A glycine in a short loop, flanked by helical stretches, is the landmark of this site on an ABM domain-containing protein from Alphaproteobacteria. The binder is an antibody Fv. Nothing here has been measured: the structures and the effects on binding are all computed.

Target sequence: MARVQSIARFKIHPGKTEEFKRLSANCMALAKANDTGTIRYDIFMNDDETEALVYEEFESSEAALIHFGNMGENAAAIFNIVDMEGETWGEPTGEHRKSLEEHGVKGLKPFMRFSE

Starting design: VH: EVQLVESGGGLVQPGGSLRLSCAASGYTSPIYEMNWVRQAPGKGLEWVGDISMLSGLTNYNQNFKDRFTISRDKSKNTAYLQMNSLRAEDTAVYYCARTSLDVFKGKLEFYWGQGTLVTVSS VL: DIQMTQSPSSLSASVGDRVTITCRASESLSNNGVTVFNWFQQKPGKAPKLLIYSADKLQSGVPSRFSGSGSGTDFTLTISSLQPEDFATYYCHQYSNSFQAFGQGTKVEIK

Predicted structure:
Amino acid sequence: MARVQSIARFKIHPGKTEEFKRLSANCMALAKANDTGTIRYDIFMNDDETEALVYEEFESSEAALIHFGNMGENAAAIFNIVDMEGETWGEPTGEHRKSLEEHGVKGLKPFMRFSE
Amino acid sequence: EVQLVESGGGLVQPGGSLRLSCAASGYTSPIYEMNWVRQAPGKGLEWVGDISMLSGLTNYNQNFKDRFTISRDKSKNTAYLQMNSLRAEDTAVYYCARTSLDVFKGKLEFYWGQGTLVTVSS
Amino acid sequence: DIQMTQSPSSLSASVGDRVTITCRASESLSNNGVTVFNWFQQKPGKAPKLLIYSADKLQSGVPSRFSGSGSGTDFTLTISSLQPEDFATYYCHQYSNSFQAFGQGTKVEIK
Repeated sequence: MARVQSIARFKIHPGKTEEFKRLSANCMALAKANDTGTIRYDIFMNDDETEALVYEEFESSEAALIHFGNMGENAAAIFNIVDMEGETWGEPTGEHRKSLEEHGVKGLKPFMRFSE
Repeated sequence: EVQLVESGGGLVQPGGSLRLSCAASGYTSPIYEMNWVRQAPGKGLEWVGDISMLSGLTNYNQNFKDRFTISRDKSKNTAYLQMNSLRAEDTAVYYCARTSLDVFKGKLEFYWGQGTLVTVSS
Repeated sequence: DIQMTQSPSSLSASVGDRVTITCRASESLSNNGVTVFNWFQQKPGKAPKLLIYSADKLQSGVPSRFSGSGSGTDFTLTISSLQPEDFATYYCHQYSNSFQAFGQGTKVEIK
């Protein structure tokens, strides 16, 4: 099973929280309508809504690429209004791994799992 | 280098059908949309629709949705435009074009083929 | 769906002239620093060529006499000193993952 999991931590630029919420809702709607192979796509915010954590899990690197393509310019707009740090685990492959590396997403390899 | 080659154009009678192909060659990632854009003689560019080469998701200009279907064969890096119930006003050069958006950088790449002529005439 | 209206539809100019073409979108295209608005050049018998992306960013290999500006609904392409190779038709363009639109074009001709 070549599942890929990632987290992204966003620091939302001052004054951009409502725009972040709007763009995130657009991305979520597009993902729900059009994704294939997305297992989880969860967005969490801190109490004062200045930071967000995005947890993503995909059946494969192909599913991850489909997900980002479906969000399109809405995802690009989010990246313009946040500072982002990201980490990924599982085994991203091909163009997905290349893109994650180009954008400073840190790779972690599996060590131990509670479930198979 | 990415190259796009359209084929399948030609002369067809009103009411007929035609299928266009757009083959991508060179080093190509499947992470892009293939677009069909047409241009009638002496007229402007008109977007027909696109397809995600990876997912197969399609989008259409409403003017064409009932008569035109876009499909792809991912293994051949080829997109198709099936045109049915053709009319004289469908006479145009049909371009394919590749678009891809790097969401992290916000950069759009856009490449064109050379076009294939479709003539709808008795 | 977004409609794009260019002005003028055509113009005549001499080599060395400053040329300005405008494009109006039927709704705002701003998206917090990511503008999905582009300019293309097309010469007779040839496929279009991307000049300007994201409203104001010059495509690689395009001469610096071309510049773009604008946001929201109003966009401008400027050629600071027209050259013989710039006589062509120019199209504004909007991109999204679900829909694209071109303006009707502006033909730039020799005076």

Binder residues are marked HC (heavy chain) or LC (light chain), numbered sequentially along each chain rather than by an antibody scheme.

That glycine is target G72. In the starting model, CDR-H3 lies over it and reaches on to target F79, M84 and H103. CDR-H1 and CDR-H2 cover target L65 and I66, while the LC loops meet the stretch from target N70 to I81.

## Round 1: HC S55 and LC S96

If HC S55→V + LC S96→K is tested, it should come out far behind the starting design. Originally, HC S55 in CDR-H2 rests against target I66, and LC S96 in CDR-L3 only grazes target E73. Valine beside isoleucine and lysine near glutamate both sound sensible, but the variant has no reliable docked structure. There are no new contacts to interpret, and either substitution could be responsible.

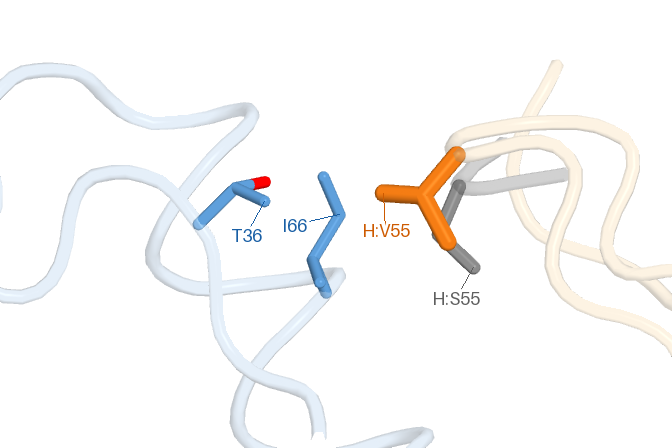
HC S55→V overlaid on the earlier pose near target T36 and I66, with the old side chain gray, the new one orange and target residues blue. Dashes in these pictures mark polar contacts in a single prediction; some don't hold up in repeat predictions, and the text doesn't count them.

## Round 2: HC S55 and HC F104

Predicted affinity after HC S55→G + HC F104→A: sharply reduced. Again, the model cannot place the binder with confidence. In the starting design, HC F104 in CDR-H3 lies against target F79, M84 and H103, and alanine would leave that largely hydrophobic patch uncovered. That is a plausible cause, but glycine also removes the side chain touching target I66, and the two effects cannot be separated.

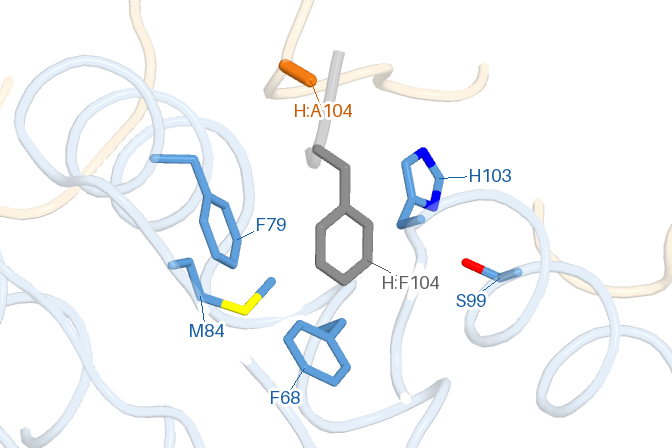
HC F104→A overlaid on the earlier pose, with target F68, F79, M84 and H103.

## Round 3: LC F37

In the LC F37→Y variant, the modelled interaction is strengthened, making this the best design so far. Neither ring at this CDR-L1 position keeps steady contact with the target, so the added hydroxyl presumably acts indirectly.

Nearby, LC V34 gains packing against target E73 and a backbone hydrogen bond to target N74, and HC V103 trades target A76 for F68. HC L54 lets go of target E62, and LC N32 of target E19. The binder seems to settle a little differently.

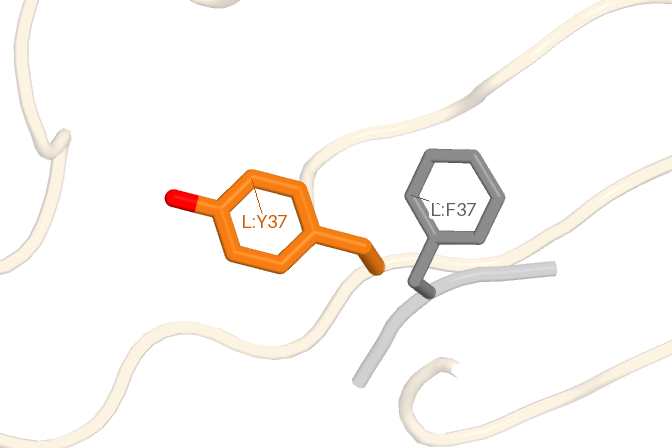
LC F37→Y, with no target residue near enough to draw.

## Round 4: HC L101

With HC L101→F, the design should fall far behind the best so far. This CDR-H3 leucine covers target G72 and E73. Phenylalanine keeps both and adds target A76, but the rest of the loop suffers: HC D102 loses its hydrogen bond to target H103, HC K105 comes off that same histidine, and HC V103 leaves target F68. The bulkier ring probably pushes its neighbours out of position.

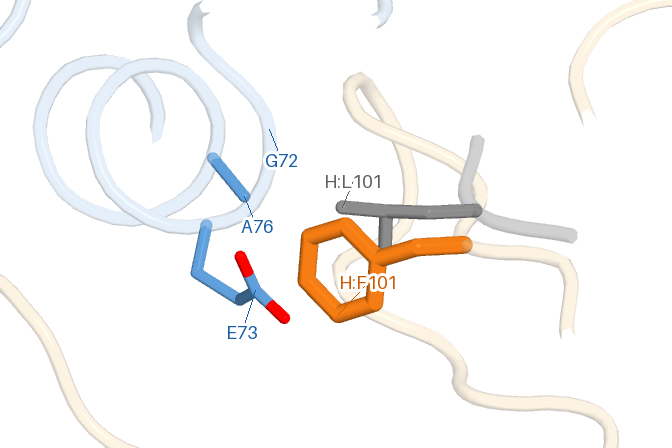
HC L101→F beside target G72, E73 and A76.

## Round 5: LC G33

Expected affinity after LC G33→T: essentially unchanged, so the glycine stays. Either residue at this CDR-L1 position merely brushes target N26 and N74. There appears to be room for a small side chain, but little for it to grip. HC V103 loses target F68 at no evident cost.

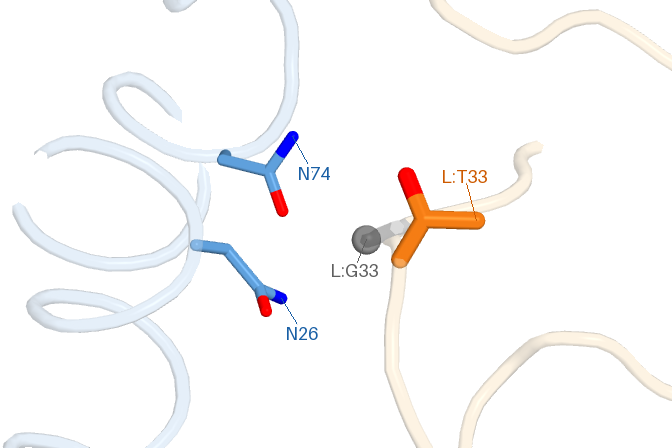
LC G33→T near target N26 and N74.

## Round 6: HC L57

In the HC L57→F variant, the predicted interaction is weakened. Leucine and phenylalanine at this CDR-H2 position both lie against target N34, while HC V103 shifts from target F68 to A76. The contacts offer no clear explanation, though a rigid ring may fit poorly against this small polar side chain.

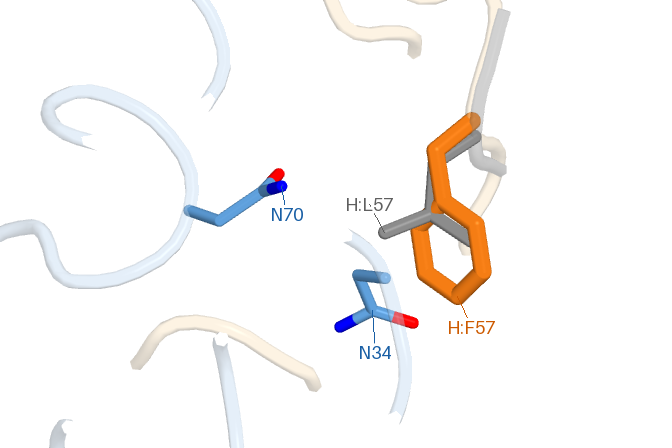
HC L57→F with target N34 and N70.

## Round 7: HC L57

HC L57→K should come out level with the best design so far, and leucine is retained. Lysine also lies against target N34, with the same shift of HC V103, so that shift is unlikely to explain the previous result. Lysine's flexible carbon chain can probably stand in for leucine, which suggests that shape matters more than charge here.

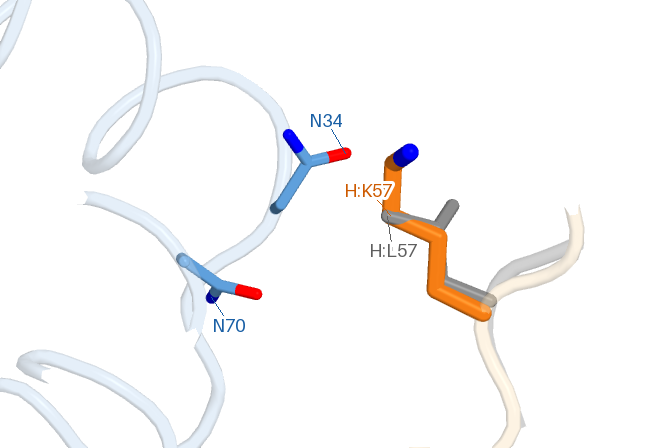
HC L57→K with target N34 and N70.

## Round 8: HC P30

Computed affinity after HC P30→Y: about the same, and the substitution is not kept. The CDR-H1 proline touches target L65 and E95. Tyrosine holds both and extends to target S99, but neighbouring HC I31 loses target L65. The gain and the loss may simply cancel.

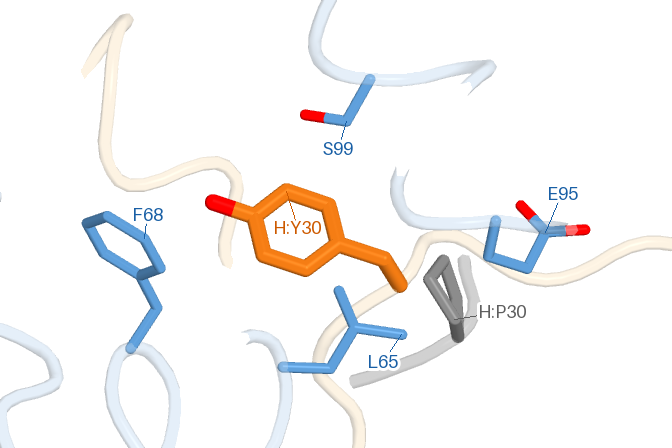
HC P30→Y among target L65, F68, E95 and S99.

## Round 9: LC V34

In the LC V34→T variant, the modelled interaction is weaker. The CDR-L1 valine packs against target E73 and N74, and its backbone hydrogen-bonds to the latter. Threonine keeps that bond and adds another to target N74, but gives up the packing. The two side chains are nearly the same shape, so the likely lesson is that a hydroxyl, which must shed water to bind, does not repay the loss of a methyl here.

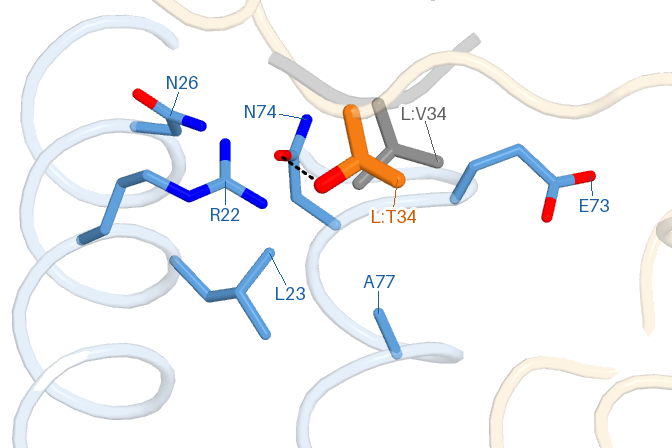
LC V34→T with target N26, E73, N74 and A77.

## Round 10: HC L101

If HC L101→A is tested, it should trail the best design so far by a wide margin. Alanine loses target G72 and hardly reaches E73. HC V103 also comes off target G72 and F68, while HC L54 regains target E62.

Glycine has no side chain, so a partner has to supply the volume that covers it. Taken with round 4, this suggests a narrow size window: alanine is too small and phenylalanine too bulky.

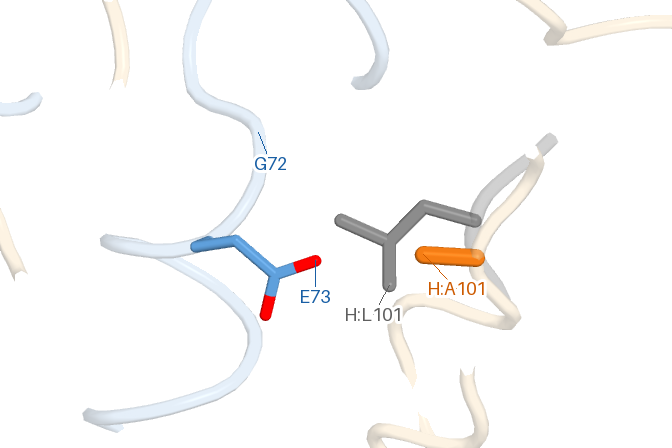
HC L101→A beside target G72 and E73.

## Round 11: LC Y95

Predicted affinity after LC Y95→R: improved, and the arginine joins LC Y37 in the best design so far. The CDR-L3 tyrosine packs against target E73, whereas arginine makes no consistent target contact in this model. HC V103 moves from target F68 to A76, and LC N97 loses its hydrogen bond to the backbone of target N70.

These contacts do not account for the gain. Attraction between arginine and the nearby glutamate is a reasonable guess, since charges act over a distance.

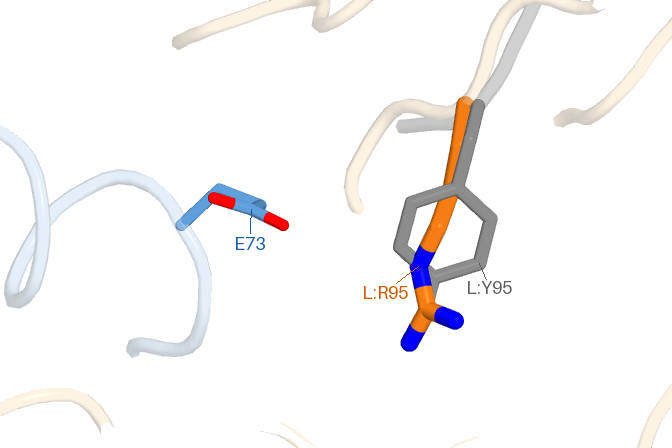
LC Y95→R near target E73.

## Round 12: HC F104

In the HC F104→Y variant, the predicted interaction is preserved, and phenylalanine stays. Tyrosine covers the same target F79, M84 and H103. The ring appears to do the work, with the hydroxyl accommodated but finding no partner.

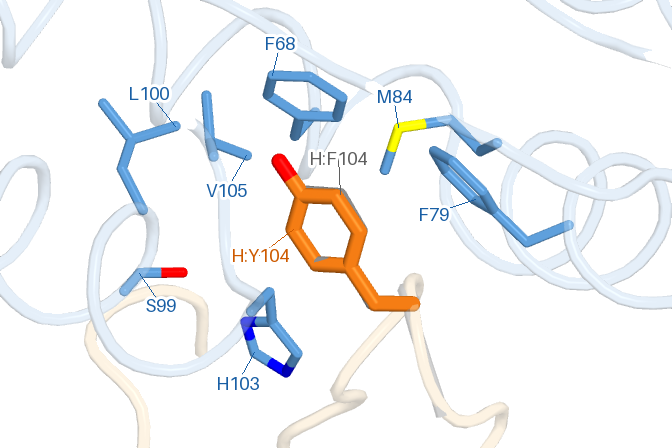
HC F104→Y against target F68, F79, M84 and H103.

## Round 13: HC V103

HC V103→I should finish level with the best design so far, so it is not adopted. This CDR-H3 valine sits on target G72, A75, A76 and F79, a nonpolar surface that suits an aliphatic side chain. Isoleucine keeps all of these and reaches target F68. That contact has come and gone without tracking the outcomes, so it is probably worth little.

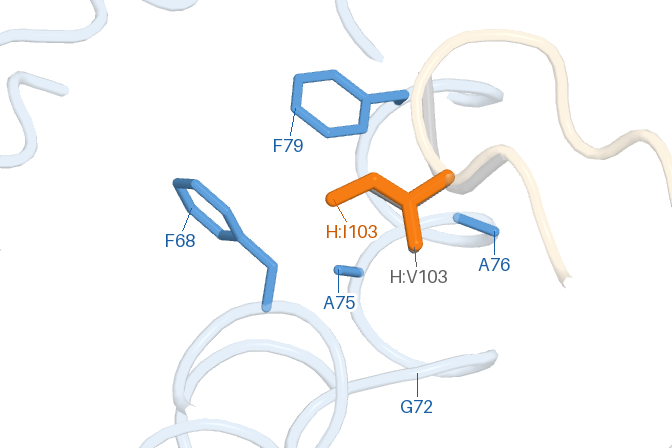
HC V103→I with target F68, G72, A75, A76 and F79.

## Round 14: HC V103

Expected affinity after HC V103→M: unchanged, and valine again remains. Methionine picks up target F68 and drops G72, while still covering target A75, A76 and F79. This position seems much more forgiving of shape than HC L101, at least among the hydrophobic residues tried.

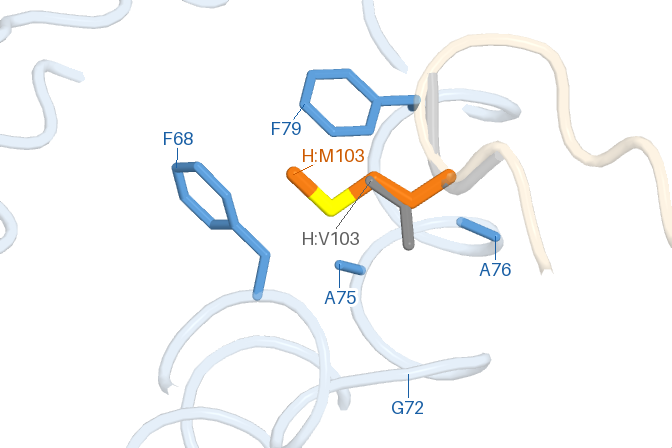
HC V103→M with target F68, G72, A75, A76 and F79.

## Round 15: HC I31 and LC V36

In the HC I31→K + LC V36→I variant, the computed interaction is weakened. HC I31 in CDR-H1 nestles against target L65, F68 and G69, whereas lysine only skims target L65 and S99. In CDR-L1, valine and isoleucine both touch target E73. Putting a charge on a hydrophobic patch is the likelier cause, but neither substitution is tried alone.

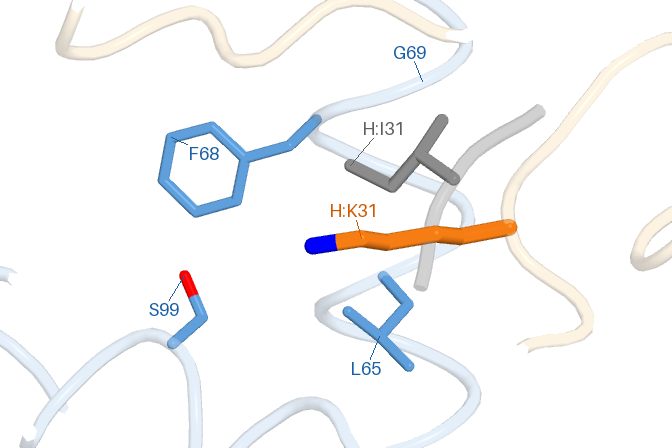
HC I31→K near target L65, F68, G69 and S99.

## Round 16: HC P30 and LC T35

If HC P30→L + LC T35→V is tested, it should come out ahead of the best design so far, and both substitutions are carried forward. Leucine gives up the proline's contacts with target L65 and E95 and forms no steady replacements. The CDR-L1 position has no lasting target contact as either threonine or valine. Contacts therefore do not explain the gain. Subtle changes in loop shape might, but neither substitution can be credited individually.

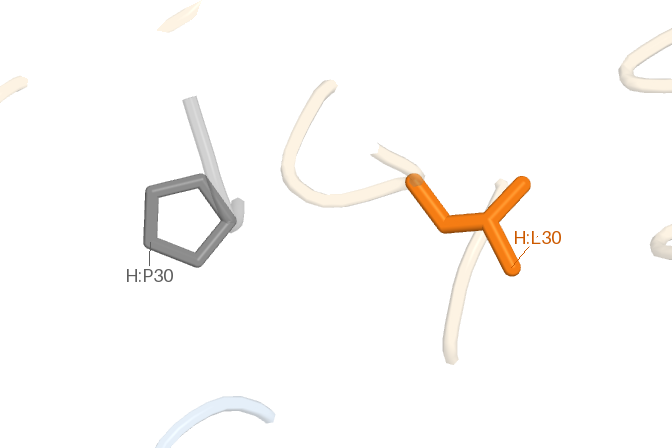
HC P30→L with the two designs superimposed and no target residue near enough to draw.

## Round 17: HC F104

Predicted affinity after HC F104→Y on this updated background: about the same, so phenylalanine is kept. Both rings lie against target F79, M84 and H103. As in round 12, the hydroxyl seems neither to help nor to hinder.

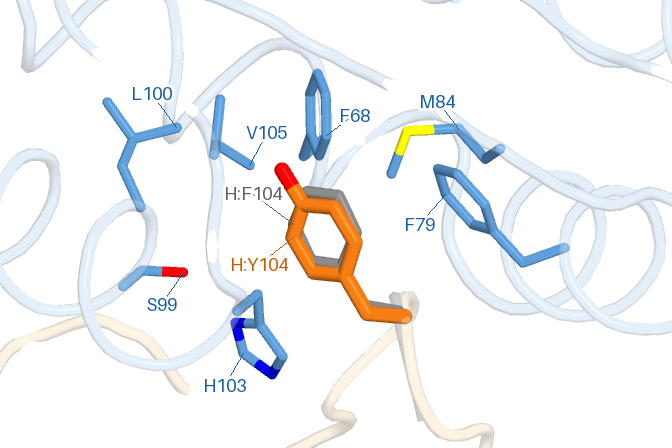
HC F104→Y against target F68, F79, M84 and H103.

The best design overall comes from round 16 and carries HC P30→L + LC T35→V + LC F37→Y + LC Y95→R. It is predicted to bind far better than the starting design, with a confidently modelled interface.

Final design: VH: EVQLVESGGGLVQPGGSLRLSCAASGYTSLIYEMNWVRQAPGKGLEWVGDISMLSGLTNYNQNFKDRFTISRDKSKNTAYLQMNSLRAEDTAVYYCARTSLDVFKGKLEFYWGQGTLVTVSS VL: DIQMTQSPSSLSASVGDRVTITCRASESLSNNGVVVYNWFQQKPGKAPKLLIYSADKLQSGVPSRFSGSGSGTDFTLTISSLQPEDFATYYCHQRSNSFQAFGQGTKVEIK

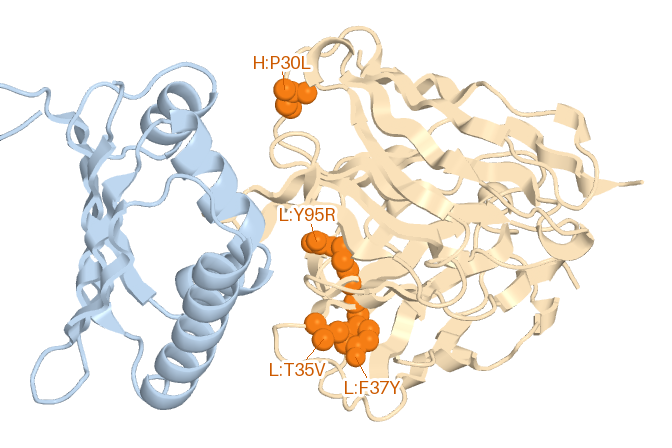
The whole final complex, with the target pale blue, the binder pale orange and the side chains that differ from the start as orange spheres.

## What this target wants from a binder

The predictions favor a hydrophobic CDR-H3 laid across target G72 and the surface beside it. That means leucine at HC 101, an aliphatic residue at HC 103 (valine, isoleucine or methionine), and an aromatic ring at HC 104 against target F79, M84 and H103.

Around target E73 and N74, they favor valine at LC 34 and arginine at LC 95. In the final model that arginine forms a salt bridge with target E73, supporting the guess in round 11. Near target L65, a hydrophobic residue at HC 31 looks preferable, and target N34 accepts leucine or lysine at HC 57.

The final model also pairs HC K74 with target E62 and HC K105 with target E102, and has LC N97 hydrogen-bonding to target N74 and the N70 backbone. None of these binder positions is varied, so their value is untested. Residues without steady target contact deserve attention too: tyrosine at LC 37 is favored, as is the pairing of HC L30 with LC V35.

The predictions argue against alanine or phenylalanine at HC 101, phenylalanine at HC 57 and threonine at LC 34. Replacing HC S55, removing the ring at HC 104, or putting lysine at HC 31 or LC 96 also calls for caution, although that evidence comes only from paired substitutions.